Antibody mutations at a helical surface of FliT

An arginine flanked by acidic residues marks this site on flagellar protein FliT from Clostridium. The binder is an antibody Fv. Every structure, gain, loss and neutral effect here is computed rather than measured.

Target: MDLKTYLEEFRDITLDTIDAFKKEEYELGDKLLDKRRKTIGRIEEIEYTIEEFRALDGEFQLRDLNKELEYTIEKERQKIRKELDEINLRRNTNNGYNTQNKSVIFSRKI

Starting design: VH: QVQLVQSGAEVKKPGASVKVSCKAFGYTEDDRLIHWVRQAPGQGLEWVGWINLFAGSTNYAQKFQGRVTMTRDTSISTAYMELSRLRSDDTAVYYCAREDYHKRALDIWGQGTMVTVSS VL: DIQMTQSPSSVSASVGDRVTIACRASESISNRLNWYQQRPGKAPQLLIYAASNLQSGVPSRFSGSGSGTDFTLTINSLQPEDFATYYCQQAYGASRTFGGGTKLEIK

Co-folded model of the target and the binder:
């Protein structure tokens, strides 16, 4: 399998990973990240010049897609963090007694 | 559905610049590339270039290198094309169009912006 | 940039006819060839992508074929709404260059 074929596969996996996280299909997204990592490993075993990579990056926009994936993952992490903070706030406000204040501190660490 | 709405017609003198806008309505997270395509009166379609709305990266046809600049403002989902040092043969309708990344094809087009360059 | 040559530049045909339009790329573009239809006074519309795939809503009388450098668009049994200009476009590499167009006129 040549460099172009692997880089096209990497492009497709990256797109699928972005789509999975945007759809909040996090288990699928994690599996796709693992598949993506394995594909990177195979690409790293191929000899190629920087000029060959630049041409194929021009065709597939690999660096642009990687920036989008990183942004998408961080955006979804922030959404999950906010959701957890809201759950812990509800636990504190639902406590008519002081029995739930112990759990608030733990949730802020994640 | 994504809809592309372009700025209004422009009349310019030779040597001036023009900046055309393309606003995306119903923007989806799948919208990465906005292309610019022009059509002189009675002539065919001519690709000018694309901009990646997320990354801001661009690719221009060789004919337009040094005269075209594409930018975007992600806060208002708008792409721009600026063409400088205008000449009479730049008179054309300028379209923006969205590329579907799976098809690598322009599946949604703006209404076009007429740019007339005359002395 | 990859250059796209389209032929013929115009064709006259009658309703019910079969028309074939050719497109040639200056270098191999695999199957990365799109077809667009443009009616007078309107923006272009995607017809076929990746050489042979019909865009949603496109009638089955349209078909595309080819790979490498030589591609064809075929319209079986022309209808009145098919009288328009047709453009090919390569989608190989980073650029998206168009052919010169084929104007299909009613005879």
């Amino acid at each position: 399998m040549d460099l172009k074929t692997y880089l096209e596969e990497f492009r497709d996996i990256t797109l699928d990973t972005i789509d999975a996280f945007k759809k909040e299909e996090y288990e699928l997204g994690d599996k796709l990240l693992d598949k993506r990592r394995k594909t990177i490993g195979r690409i790293e075993e191929i000899e190629y010049t920087i000029e060959e990579f630049r041409a194929l990056d021009g065709e597939f926009q690999l660096r642009d897609l990687n920036k989008e994936l990183e942004y998408t993952i961080e955006k979804e992490r922030q959404k999950i963090r906010k959701e957890l903070d809201e759950i812990n706030l509800r636990r504190n406000t639902n406590n008519g007694y002081n029995t739930q204040n112990k759990s608030v501190i733990f949730s802020r660490k994640i | 559905q994504v809809q592309l709405v372009q700025s209004g017609a422009e009349v310019k003198k030779p040597g001036a610049s023009v900046k055309v806008s393309c606003k995306a309505f119903g923007y989806t997270e799948d919208d990465r590339l906005i292309h610019w395509v022009r059509q002189a009166p009675g002539q065919g379609l001519e690709w000018v270039g694309w901009i990646n709305l997320f990354a801001g990266s661009t690719n221009y046809a060789q004919k337009f290198q040094g005269r075209v600049t594409m930018t975007r403002d992600t806060s208002i989902s708008t792409a721009y094309m600026e063409l400088s040092r205008l000449r009479s043969d730049d008179t054309a309708v300028y379209y923006c169009a969205r590329e579907d990344y799976h098809k690598r094809a322009l599946d949604i087009w703006g209404q076009g912006t007429m740019v007339t360059v005359s002395s | 940039d990859i250059q796209m040559t389209q032929s013929p530049s115009s064709v006259s045909a009658s309703v019910g006819d079969r028309v074939t339009i050719a497109c040639r790329a200056s270098e191999s573009i695999s199957n990365r060839l799109n077809w667009y239809q443009q009616r007078p006074g309107k923006a272009p519309q995607l017809l076929i992508y990746a050489a042979s795939n019909l865009q949603s809503g496109v009638p089955s009388r349209f078909s595309g074929s080819g790979s490498g450098t030589d591609f064809t668009l075929t319209i079986n049994s022309l209808q009145p709404e098919d009288f328009a200009t047709y453009y090919c476009q390569q989608a190989y590499g980073a650029s998206r260059t168009f052919g010169g167009g084929t104007k299909l006129e009613i005879k």

Binder residues carry H: (heavy chain) or L: (light chain), and target residues have no prefix. Numbering is sequential along each chain. Each variant is made from, and compared with, the best design so far, called the template.

Problem. Classify the predicted effect of L:Ala94 to Gln on binding as increased, decreased or unchanged.

Solution. Greatly decreased, by prediction. In CDR-L3, the alanine only grazes Gly58 and Glu59. Glutamine may be too long for that space, but the variant yields no reliable pose to confirm this.

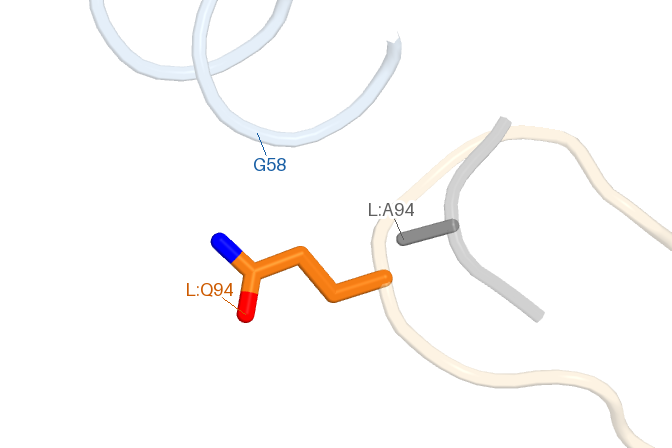
L:Ala94 to Gln near Gly58, with the old side chain gray, the new one orange and the target blue. Only one of the repeated predictions is pictured each time, with dashes for its possible hydrogen bonds; only those that persist from model to model count as bonds in the text.

Problem. Consider H:Phe54 to Leu. Does it raise, lower or preserve predicted binding?

Solution. Lowers it sharply. This CDR-H2 ring lies against Lys67, Glu68 and Tyr71. With leucine the binder cannot be placed confidently, suggesting that hydrophobicity alone does not replace a broad, flat ring.

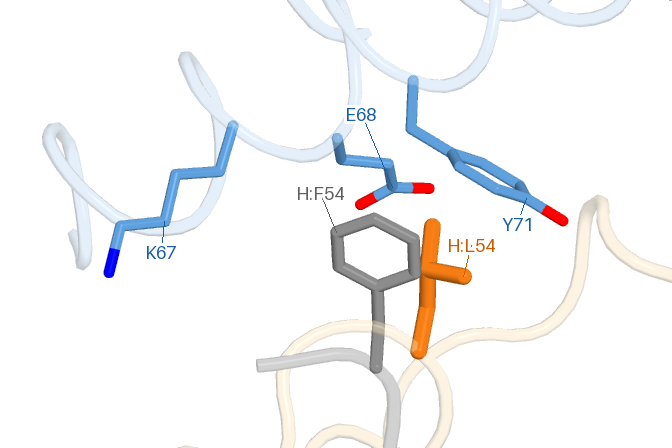
H:Phe54 to Leu beside Lys67, Glu68 and Tyr71.

Problem. What consequence does H:Trp50 to Gln have for binding?

Solution. Predicted binding becomes much weaker. The CDR-H2 tryptophan rests on Gln61, and without it no convincing complex emerges. A flexible, polar glutamine probably cannot supply the same packing surface.

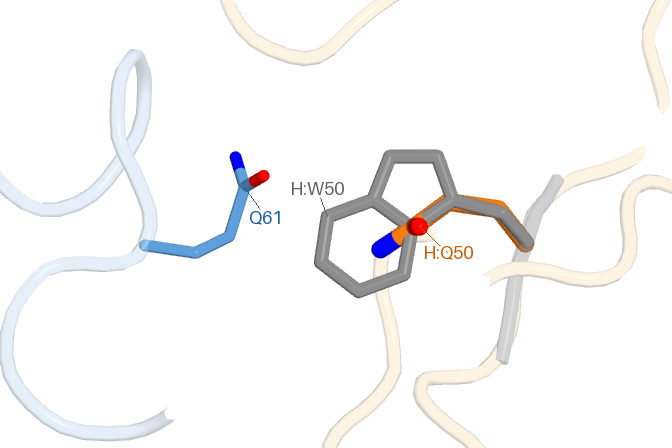
H:Trp50 to Gln near Gln61, overlaid on the template's pose.

Problem. Where does the H:Ala55 to His variant stand relative to the template in predicted binding?

Solution. Far behind. Alanine, also in CDR-H2, sits against Asp64. A histidine ring may crowd the target helix, although the variant's pose is too uncertain to tell.

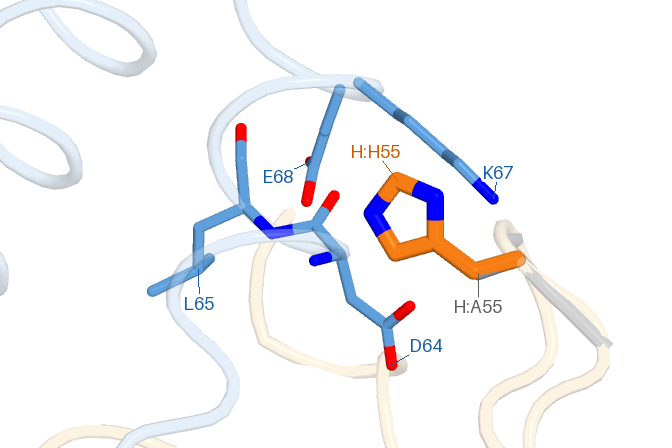
H:Ala55 to His near Asp64 and Lys67, overlaid on the template's pose.

Problem. Does the H:Arg104 to Tyr variant bind more tightly than the template?

Solution. Yes, it is predicted to bind much more tightly. The CDR-H3 arginine forms salt bridges with Glu8 and Glu59 but brings its positive charge close to Arg11. Tyrosine hydrogen bonds to Glu8 and Arg11 and lies against the latter. Replacing repulsion with packing apparently outweighs the lost bridges. This variant becomes the template.

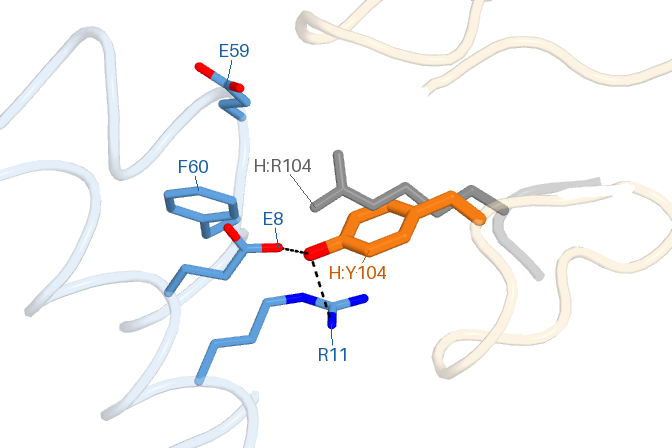
H:Arg104 to Tyr among Glu8, Arg11, Glu59 and Phe60.

Problem. Classify the predicted effect of H:His102 to Arg on binding as increased, decreased or unchanged.

Solution. Increased. In CDR-H3, histidine contacts Leu15 and hydrogen bonds to Asp19. Arginine keeps the Leu15 contact and forms salt bridges with Asp16 and Asp19. Its reach and charge seem to suit this acidic patch, even though H:Asp30 loses a salt bridge to Lys22. The mutation is carried forward.

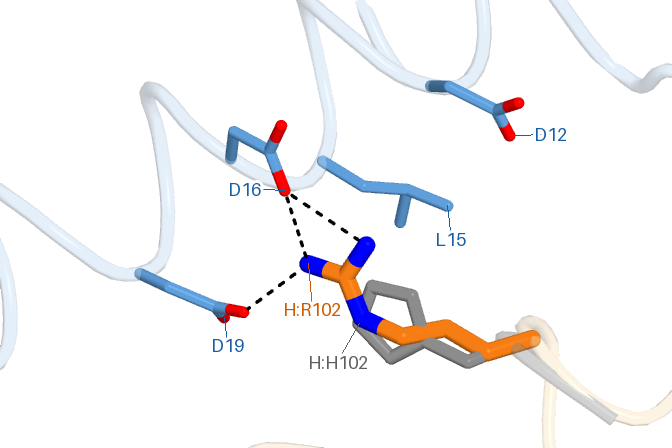
H:His102 to Arg beside Leu15, Asp16 and Asp19.

Problem. Consider H:Ala55 to Lys. Does it raise, lower or preserve predicted binding?

Solution. Lowers it greatly. Lysine could in principle pair with Asp64, which alanine touches, yet no dependable pose results. Since histidine also fares badly, limited room is the likelier explanation.

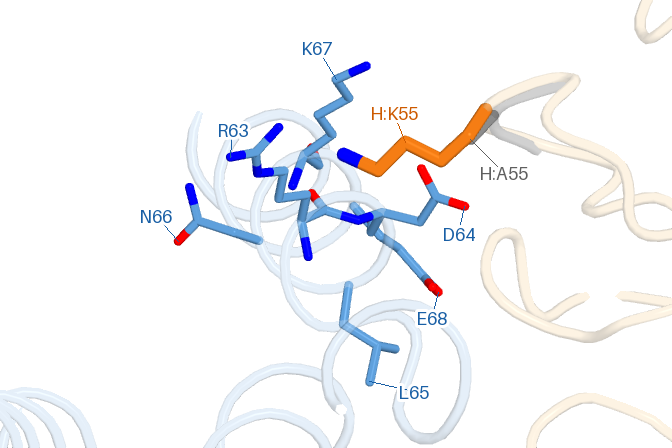
H:Ala55 to Lys near Arg63 through Glu68, overlaid on the template's pose.

Problem. What consequence does H:Leu33 to Asn have for binding?

Solution. Predicted binding becomes stronger. The CDR-H1 leucine hardly meets Gln61, whereas asparagine hydrogen bonds to it. One amide appears to be a good partner for another. The template takes on this mutation.

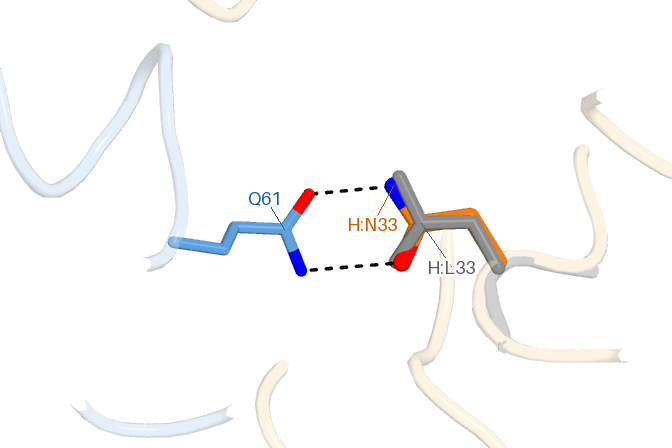
H:Leu33 to Asn beside Gln61.

Problem. Where does the H:Asn33 to Ile variant stand relative to the template in predicted binding?

Solution. Behind it. Like leucine, isoleucine only brushes Gln61. H:Tyr101 gains packing against Gln61 and H:Arg32 loses contact with Leu65, but the missing hydrogen bond offers the simplest explanation for both hydrophobic residues.

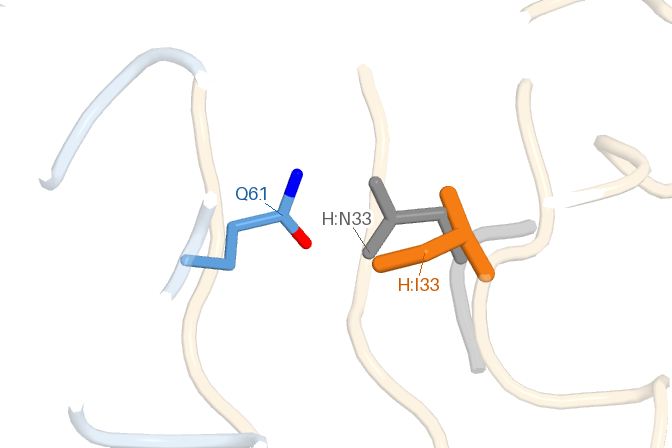
H:Asn33 to Ile beside Gln61.

Problem. Does the H:Tyr104 to Arg variant bind more tightly than the template?

Solution. No; predicted binding is far weaker. Tyrosine's hydrogen bonds and packing give way to a like charge near Arg11, this time without the salt bridges. Elsewhere, H:Glu29 gains a bridge to Lys75 and H:Arg32 leaves Leu65.

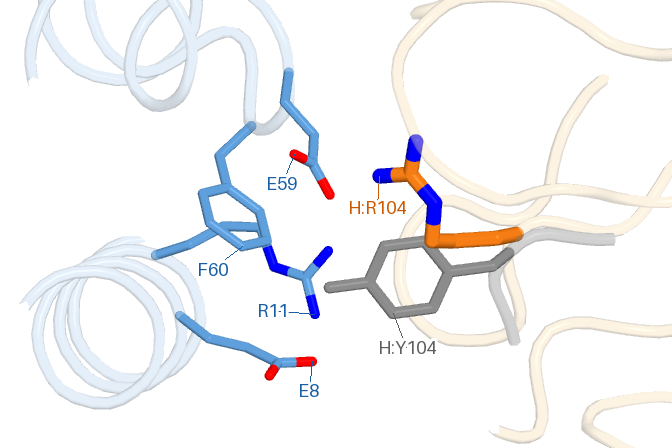
H:Tyr104 to Arg among Glu8, Arg11, Glu59 and Phe60.

Problem. Classify the predicted effect of H:Tyr104 to Gly on binding as increased, decreased or unchanged.

Solution. Greatly decreased. Glycine makes no lasting contact, and H:Tyr101 loses its packing and backbone hydrogen bond to Arg11. L:Arg32 now lies near Arg11's like charge, and H:Arg32 loses Leu65. Tyrosine therefore seems to offer more than neutrality, perhaps also steadying its loop.

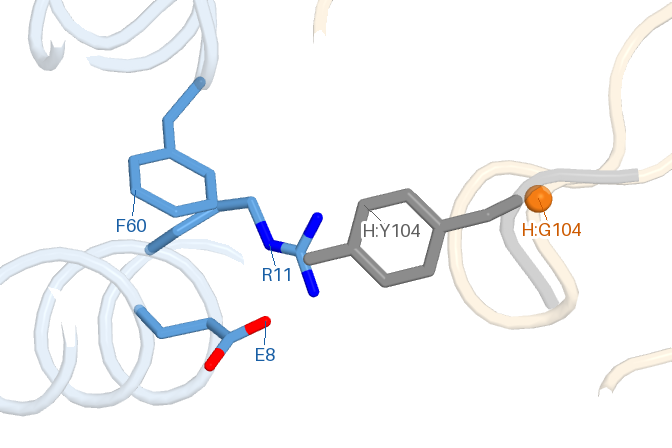
H:Tyr104 to Gly near Glu8, Arg11 and Phe60.

Problem. Consider H:Asp30 to Trp. Does it raise, lower or preserve predicted binding?

Solution. Roughly preserves it. In the current template this CDR-H1 aspartate again bridges to Lys22, but it also sits near the acidic Asp19 and Glu68. Tryptophan finds no consistent partner, so lost attraction and relieved repulsion may cancel. The template keeps aspartate.

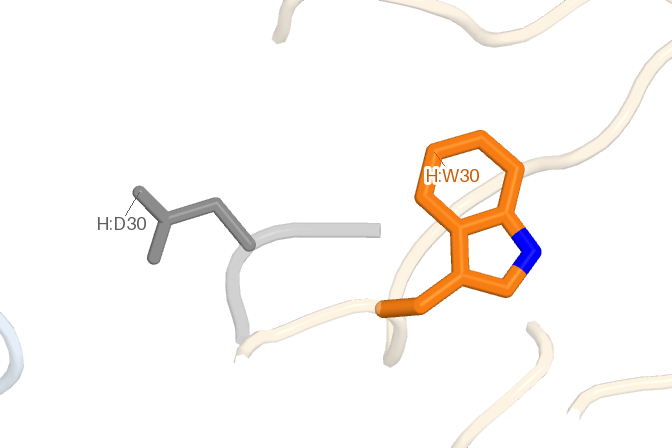
H:Asp30 to Trp, with the template overlaid on the variant's pose and no target residue close enough to draw.

Problem. What consequence does H:Arg32 to Gln have for binding?

Solution. Predicted binding becomes much weaker. Although near Lys22, this CDR-H1 arginine bridges to Glu68 and rests against Leu65; glutamine holds neither. H:Asp31 gains a bridge to Lys22 but presses against the like-charged Glu68, while hydrogen bonds from H:Glu29 to Lys22 and H:Tyr101 to Gln61 disappear. The arginine may help organize the surrounding contacts.

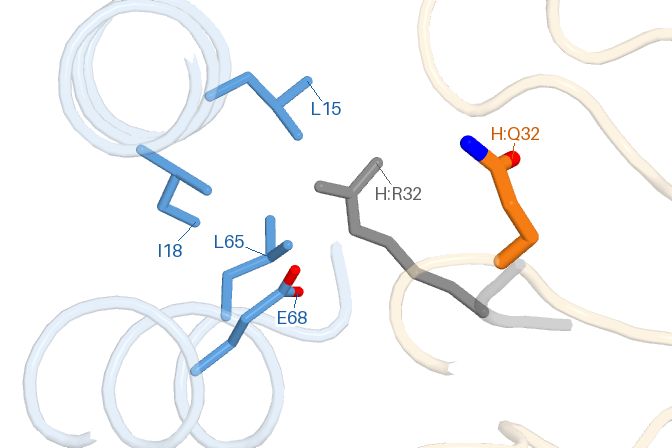
H:Arg32 to Gln among Leu15, Ile18, Leu65 and Glu68.

Problem. Where does the H:Glu29 to Gln variant stand relative to the template in predicted binding?

Solution. About level. At this CDR-H1 position, both residues lie against Lys22 and form a backbone hydrogen bond with it, so the charge appears dispensable. Glutamate stays.

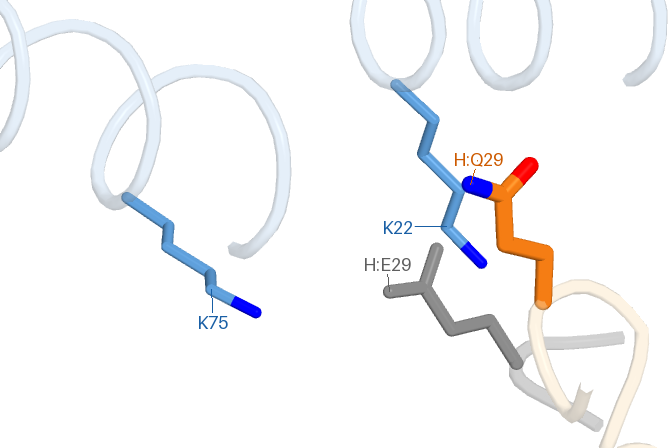
H:Glu29 to Gln near Lys22 and Lys75.

Problem. Does the L:Tyr92 to Trp variant bind more tightly than the template?

Solution. No, predicted binding is essentially unchanged. In CDR-L3, tryptophan retains tyrosine's packing against Lys4 but not its hydrogen bond. That bond may matter little, or the larger ring may compensate. Tyrosine stays.

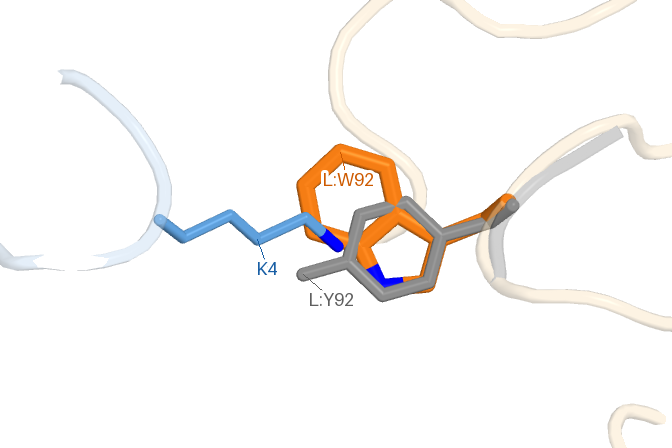
L:Tyr92 to Trp beside Lys4.

Problem. Classify the predicted effect of H:Arg32 to Glu on binding as increased, decreased or unchanged.

Solution. Greatly decreased. No trustworthy pose remains, but glutamate would presumably repel Glu68, arginine's salt bridge partner. Neutral glutamine also does poorly, so losing arginine's contacts may be enough to explain both.

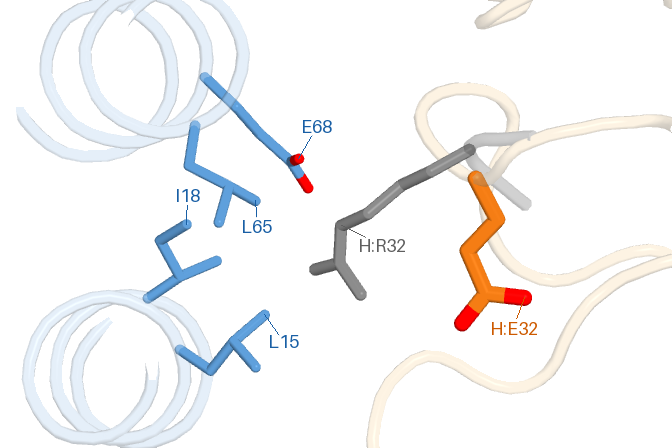
H:Arg32 to Glu near Leu65 and Glu68, overlaid on the template's pose.

The best design combines H:Leu33 to Asn, H:His102 to Arg and H:Arg104 to Tyr. Its predicted binding is far better than that of the start, and its interface is modelled with confidence.

Final design: VH: QVQLVQSGAEVKKPGASVKVSCKAFGYTEDDRNIHWVRQAPGQGLEWVGWINLFAGSTNYAQKFQGRVTMTRDTSISTAYMELSRLRSDDTAVYYCAREDYRKYALDIWGQGTMVTVSS VL: DIQMTQSPSSVSASVGDRVTIACRASESISNRLNWYQQRPGKAPQLLIYAASNLQSGVPSRFSGSGSGTDFTLTINSLQPEDFATYYCQQAYGASRTFGGGTKLEIK

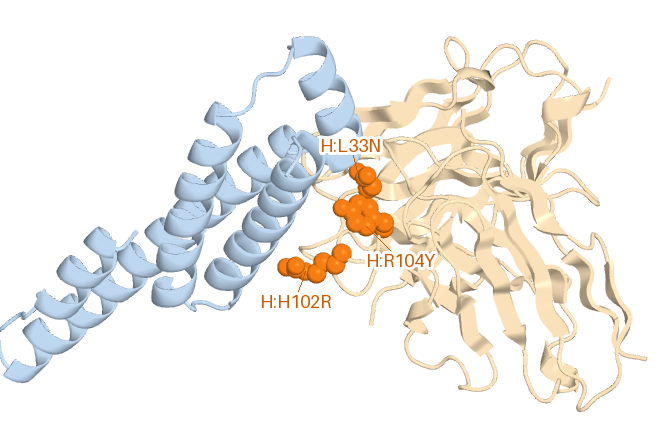
The final complex, with the target pale blue, the binder pale orange and the mutated side chains as orange spheres.

Against this target, the predictions favor tyrosine at H:104 to engage Glu8 and Arg11, arginine at H:102 for Asp16 and Asp19, and arginine at H:32 for Glu68 and Leu65. Around Gln61 they favor a hydrogen-bonding asparagine at H:33 and a broad tryptophan ring at H:50, with phenylalanine at H:54 covering Lys67, Glu68 and Tyr71. H:29, H:30 and L:92 each tolerate the one replacement tried.

They disfavor enlarging the alanines at H:55 and L:94, aliphatic residues at H:33, removing the positive charge at H:32, and giving up the rings at H:50, H:54 or H:104. Positive charge is favored where it has room to reach acidic residues, but beside Arg11 the predictions prefer a neutral ring that can both pack and hydrogen bond.